The target is a Nitrosopumilus output domain-containing protein from Archaea.

Target sequence: MYANQEQIGKALVTLAAQKALVDIGKPAYDKVVEMLYSKYHCYLPDCYEHPEYLSKVLKALFGRAGDVIAESIRTQLEDFMYKKPIANFLEIICR

Starting minibinder sequence: GDEALRKKKERYIRILETRLEELQAAPDRNSDEGQFKIRITKILIRRIKRADLADFRLQLPNIEFLIPIVMN

Predicted structure:
Amino acid sequence: MYANQEQIGKALVTLAAQKALVDIGKPAYDKVVEMLYSKYHCYLPDCYEHPEYLSKVLKALFGRAGDVIAESIRTQLEDFMYKKPIANFLEIICR
Amino acid sequence: GDEALRKKKERYIRILETRLEELQAAPDRNSDEGQFKIRITKILIRRIKRADLADFRLQLPNIEFLIPIVMN
């Protein structure tokens, strides 16, 4: 638990983001992954440490529909909001 | 096609469902660590069961990272 807290958080955030995007469609997921790499040279797990990257990508690709995706991620992670890094991640992507 | 992946998906569901029962029956189930493992195990079961094979393949690296965390 202690040594793996950051890695666990990254895995949880990635699973939540994958689910929210795949529920819309695989092309939506692919576009997010592509833009994260092309614009920020990063992947979904890195958004745990850089939630602003995911927030910006969702807005750029989906506009206001990005808010629905962010809310889906928040709902999936709500049982982990007592963990400060998860709460901070959700605060930024849901702004 | 992906018979090995399908068998892995089915095996992970069985392993995780057994583990969830163990965690929920454990004396430390109400500790912070017990509840954390229960919450992760529940999410894993839900995601694997609801995923088709393509989605499971996509999720697999993170699933395989989290399994040892809840089994330990």

All structures and binding effects here are model predictions, and experiments might show something different.

The first trial made the binder edit L66→M in helix 3, where the leucine lay against the target's I8 and A11. The edit was expected to hurt badly. The variant could not be placed on the target with confidence, so its contacts were unknown. A flexible methionine may have fitted this spot less well than a compact, branched leucine.

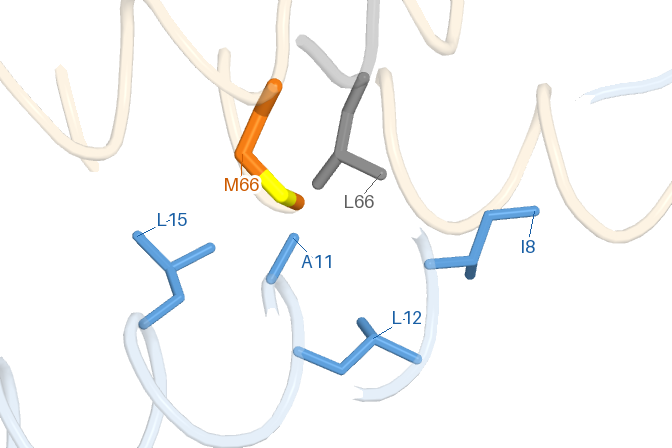
L66→M, with the old side chain in gray, the new one in orange, and target residues I8, A11, L12 and L15 in blue. Dashes in these pictures mark polar contacts in a single prediction; the text follows the consensus of the predictions, so the two can differ.

Trial 2 tested F36→V in binder helix 2, replacing a ring that touched the target's I8, F80 and K83. Predicted binding was greatly reduced. No reliable arrangement of the complex emerged. Possibly the starting design had too little other packing to absorb this change.

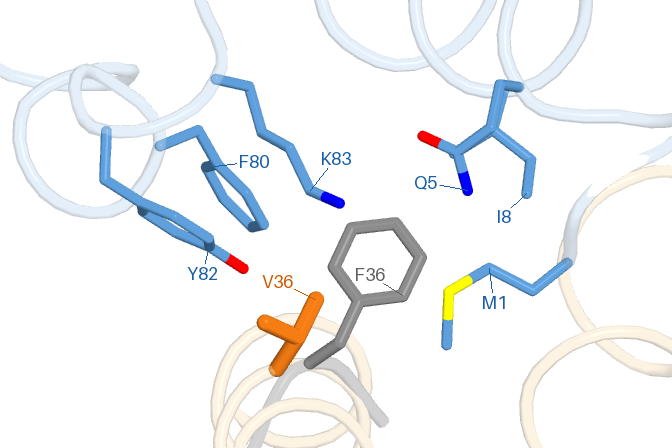
F36→V laid onto the earlier design's pose, near target residues I8, F80, Y82 and K83.

In trial 3, F65→L changed a helix 3 residue that covered the target's Q7, I8 and A11. It was predicted to destabilize the complex severely. The leucine kept only Q7, which suggests that the ring's breadth was needed to reach the two nonpolar residues.

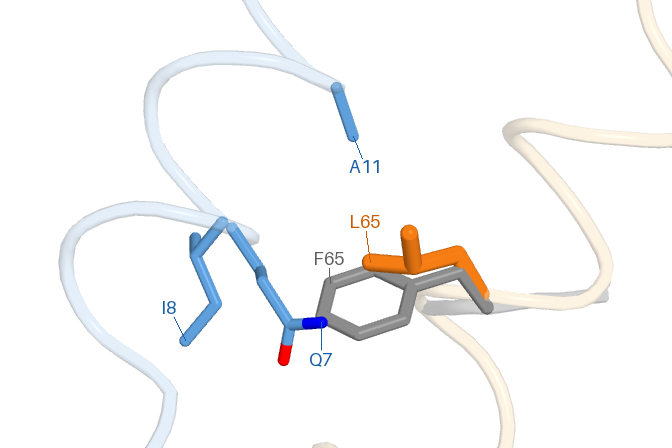
F65→L beside target residues Q7, I8 and A11.

Trial 4 made R50→Q in helix 2, where the arginine had no lasting contact with the target. Predicted binding was greatly improved, and this variant became the best design so far. The glutamine rested against the target's K19, so removing a positive charge beside that lysine probably relieved repulsion. Elsewhere, binder F36 gained packing with target Q5, while binder R47 gained packing with target Q76 and lost its hydrogen bond to the backbone of target L15.

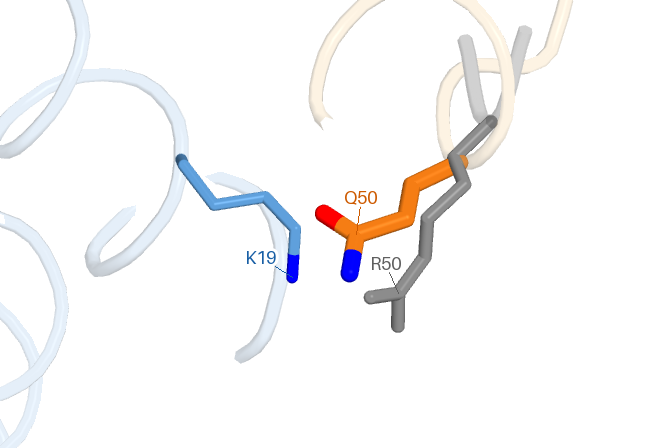
R50→Q beside target residue K19.

With Q50 carried forward, trial 5 tried L66→F, at a leucine that now packed only against the target's A11. The edit was predicted to be very harmful. The ring touched target A11 and L12, and other contacts shifted: binder R47 and N62 gained hydrogen bonds to the target backbone, while binder R39 lost one. These changes did not clearly explain the result, but together with the methionine variant it suggested a site suited to leucine's shape.

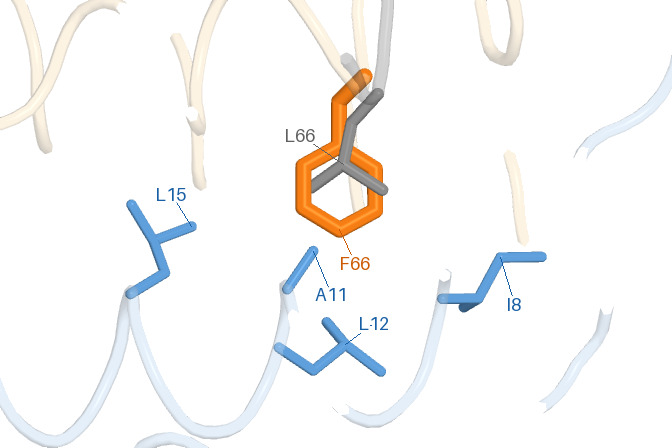
L66→F among target residues I8, A11, L12 and L15.

Trial 6 made N72→I at the binder's C-terminus, a loop residue that only grazed the target's M1. It was expected to reduce affinity sharply. The isoleucine found no consistent partner on the target, and so small a change in contacts did not account for the drop.

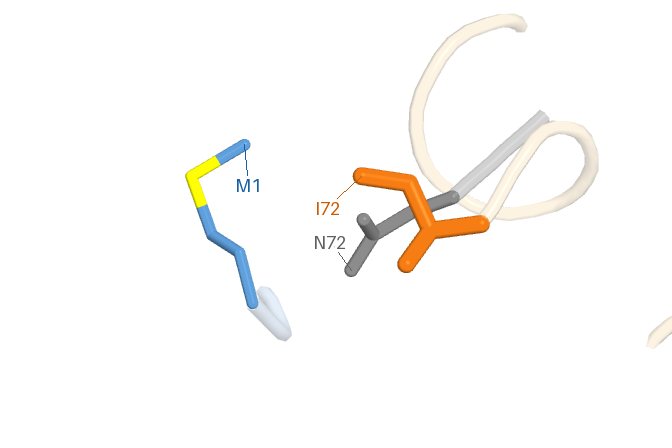
N72→I near target residue M1.

In trial 7, D55→L replaced a helix 3 aspartate that scarcely reached the target's V22. The edit was expected to help, and it joined Q50 in the best design so far. The leucine settled against target Q18, K19 and V22, while binder Q59 gained contact with Q18 and a hydrogen bond to the backbone of target L15. A nonpolar side chain probably suited the valine and the carbon stems of the glutamine and lysine better than a short, charged one.

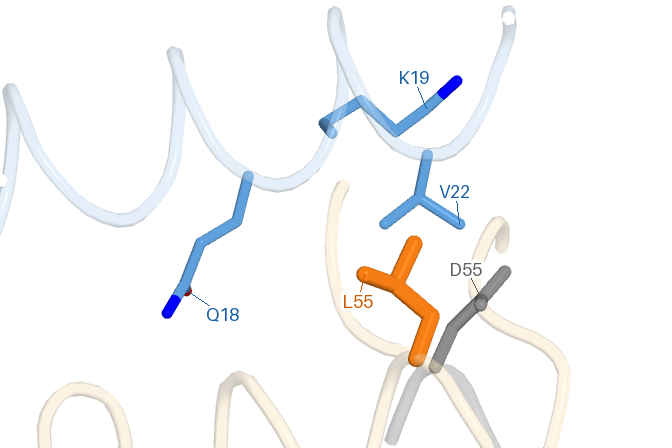
D55→L with target residues Q18, K19 and V22.

Trial 8 tested I69→V in helix 3, where the isoleucine leaned on the target's I8. Predicted binding was essentially unchanged, and the edit was not kept. Valine still reached I8, so the extra carbon of isoleucine apparently added little.

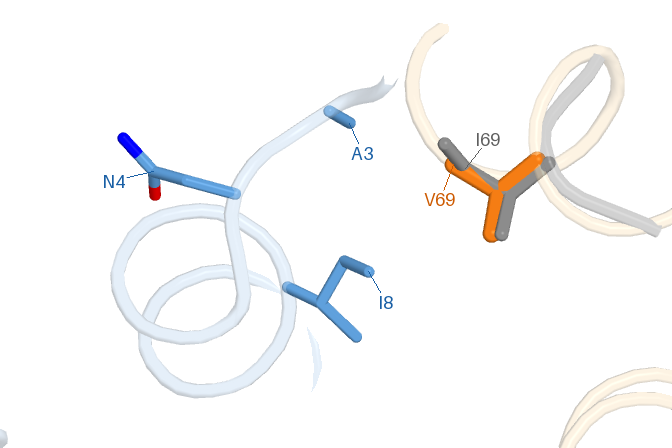
I69→V near target residues A3, N4 and I8.

Trial 9 made I43→F in helix 2, at a residue whose only packing partner was the target's F80. It was predicted to stabilize the complex and was carried into the best design so far. The ring contacted target L12, L15, Q76, L77 and F80, and binder R46 formed a salt bridge with target D79. The larger side chain seems to have filled a mostly hydrophobic hollow that isoleucine could not span.

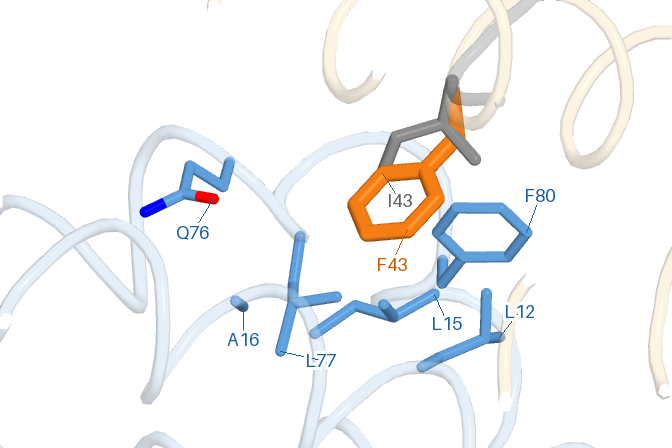
I43→F among target residues L12, L15, Q76, L77 and F80.

In trial 10, Q59→S shortened a helix 3 glutamine that lay against the target's L15 and Q18 and hydrogen-bonded to the L15 backbone. The edit was predicted to be harmless, though it was not adopted. Serine only brushed those two residues, and the salt bridge from binder R46 to target D79 disappeared. Neither that bridge nor the hydrogen bond appeared essential, perhaps because water competes well for such polar groups.

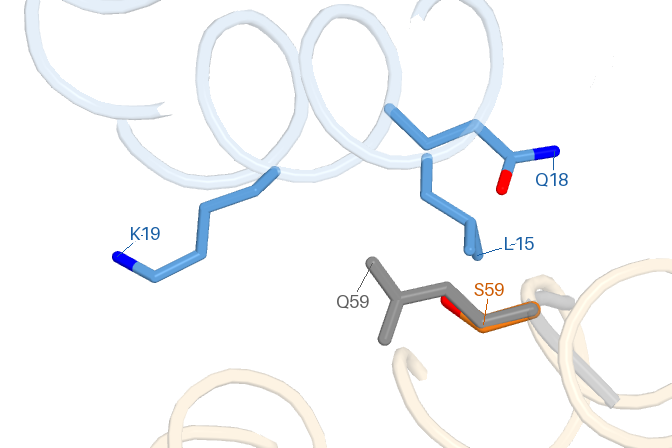
Q59→S beside target residues L15, Q18 and K19.

Trial 11 tried F36→T, at a ring that by then touched the target's Q5, I8, F80 and K83. Predicted binding stayed about the same, and F36 was retained. The threonine made a hydrogen bond to target Y82, and binder R39 gained packing against target D79. These contacts may have compensated for the ring. Because the similarly sized valine had been tested on the starting design, the three edits kept since then may also have made the ring dispensable.

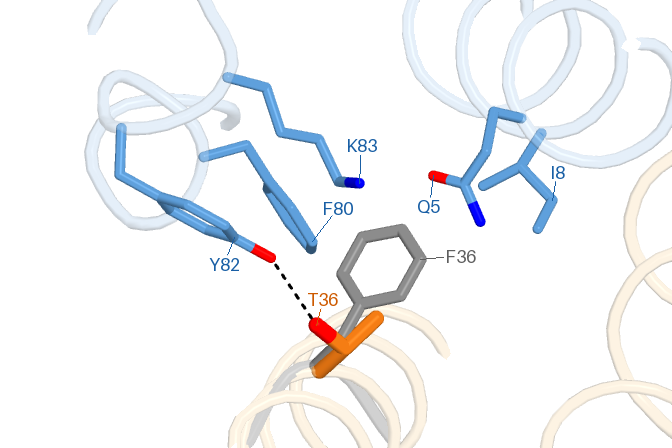
F36→T with target residues Q5, I8, F80, Y82 and K83.

Trial 12 repeated I69→V, now that the isoleucine touched the target's M1 and A3 as well as I8. It was expected neither to help nor to hurt, and I69 stayed. Valine held on to I8 alone, implying that these contacts with the target's N-terminal loop contributed little.

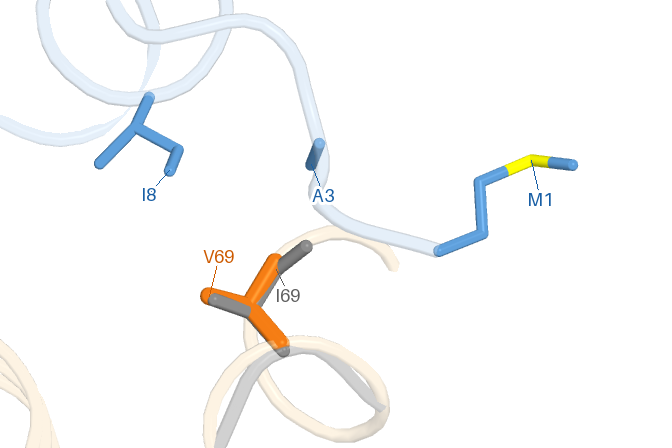
I69→V near target residues M1, A3 and I8.

In trial 13, N62→R altered a helix 3 asparagine that sat against the target's A11 and L15. Predicted affinity was about level, so the best design so far stood. Arginine kept both contacts and added target T14. Its long stem could plausibly lie along the target helix while leaving the charge in water, at little gain or cost.

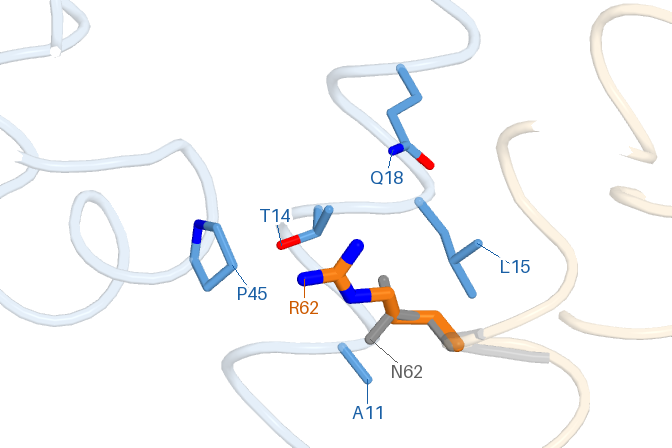
N62→R alongside target residues A11, T14, L15 and Q18.

Trial 14 made I40→F in helix 2, where the isoleucine met the target's F80. The edit was predicted to destabilize the complex strongly. The new ring reached target I8 and L12 as well as F80, but binder F36 lost contact with F80, binder R39 lost its hydrogen bond to the target's D79 backbone, and binder Q59 came away from target Q18. The added bulk probably crowded its neighbors and shifted the fit, whereas the same substitution had found room at position 43.

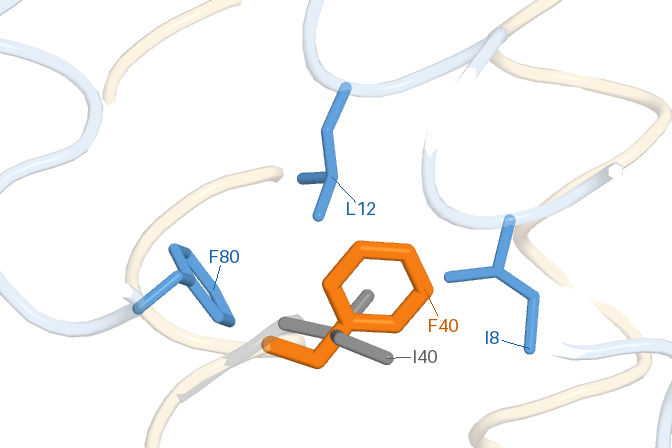
I40→F among target residues I8, L12 and F80.

Trial 15 tested R39→G in helix 2. The arginine had lain against the target's F80 and Y82 and hydrogen-bonded to the backbone of its D79. The edit was predicted to be harmless but was not carried forward. Glycine made only glancing contact with F80, so the arginine's interactions were apparently peripheral, and the helix seemed to tolerate a more flexible residue here.

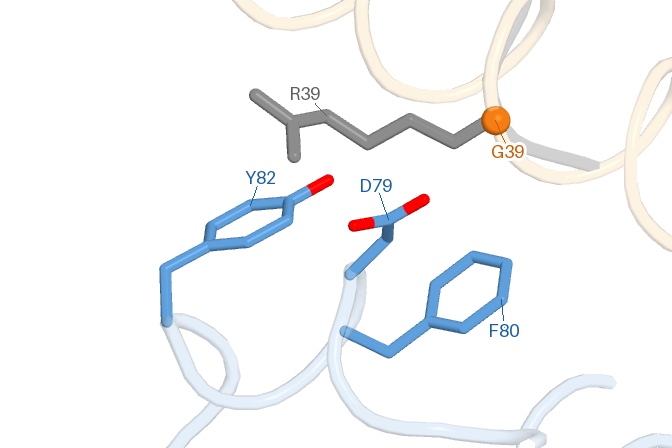
R39→G beside target residues D79, F80 and Y82.

In trial 16, F36→K put a charged side chain in place of the ring that contacted the target's Q5, I8, F80 and K83. Predicted binding was effectively unchanged, and F36 again remained. Lysine skimmed target Q5, I8 and Y82, while binder R39 traded its hydrogen bond with target D79 for packing. As lysine offered little in return, the result supported the idea that this design depended less on position 36 than the starting one had.

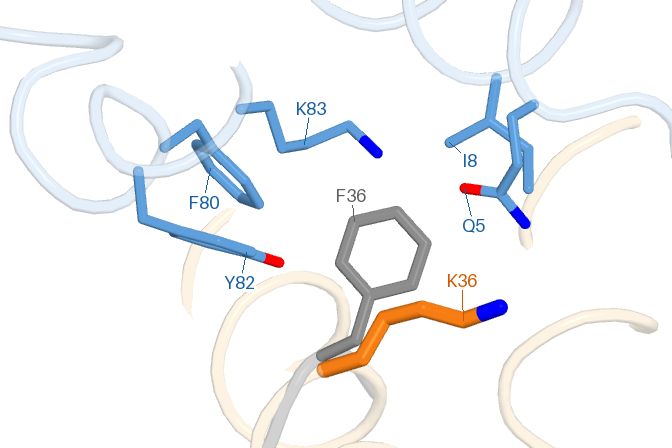
F36→K with target residues Q5, I8, F80, Y82 and K83.

Trial 17 made F43→P, at the ring that lay among the target's L12, L15, Q76, L77 and F80. It was expected to reduce affinity greatly. Proline kept only F80, binder F36 and R39 both lost their packing on that residue, and the salt bridge from binder R46 to target D79 broke. Emptying the hollow was one likely cause. Proline, which lacks the backbone NH used in helical hydrogen bonds, may also have distorted helix 2.

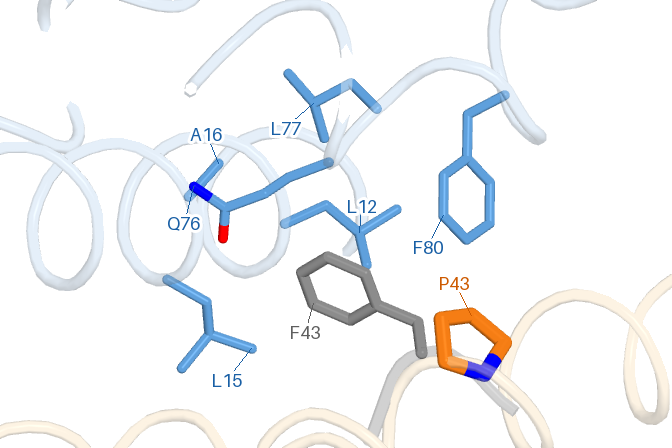
F43→P among target residues L12, L15, Q76, L77 and F80.

Trial 18 tried I63→L in helix 3, where the isoleucine made only faint contact with the target's L15. The edit was expected to make little difference and was not kept. Leucine packed against L15, but binder Q59 lost its hydrogen bond to that residue's backbone and its contact with target Q18. The gain and the losses may have canceled, or all may have been minor.

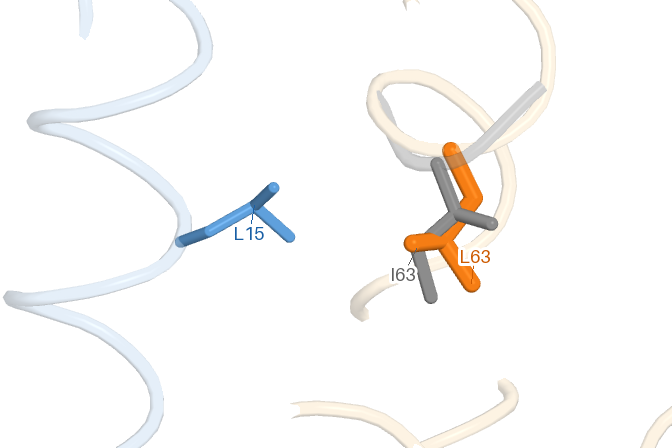
I63→L beside target residue L15.

The best design overall carried R50→Q + D55→L + I43→F. Its predicted binding was greatly improved over the start, and its interface was modelled with confidence.

Final sequence: GDEALRKKKERYIRILETRLEELQAAPDRNSDEGQFKIRITKFLIRRIKQADLALFRLQLPNIEFLIPIVMN

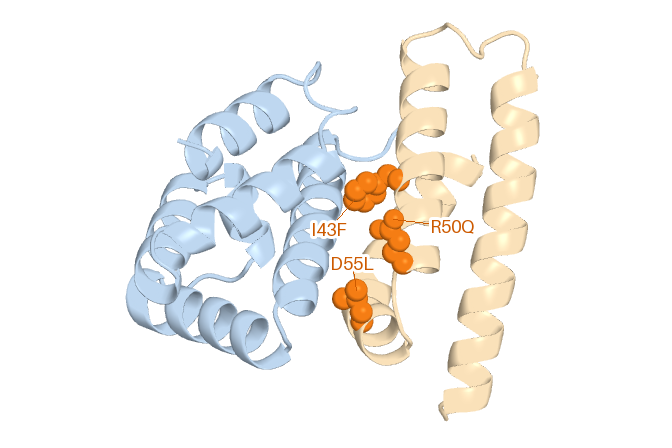
The whole final complex, with the target in pale blue, the binder in pale orange, and the side chains that differ from the start as orange spheres.

For this target, the predictions favored two binder helices presenting well-fitted nonpolar side chains to the surface around the target's I8, A11, L12, L15 and F80. On binder helix 2, they favored an aromatic ring at position 43, isoleucine over a larger ring at 40, and neutral glutamine over arginine at 50, opposite target K19. On helix 3, they favored leucine at 55 against target Q18, K19 and V22, and phenylalanine at 65 and leucine at 66 over target I8 and A11.

Binder positions 39, 59, 62, 63 and 69 each tolerated the one substitution tried, and position 36 accepted polar residues once the three kept edits were present. The predictions argued against extra bulk at 40, proline at 43, a smaller leucine at 65, methionine or phenylalanine at 66, isoleucine at 72 and, at least in the starting design, valine at 36. Touching more target residues was not enough to improve predicted binding: added bulk appeared to help only where the target had room for it and the neighboring contacts survived.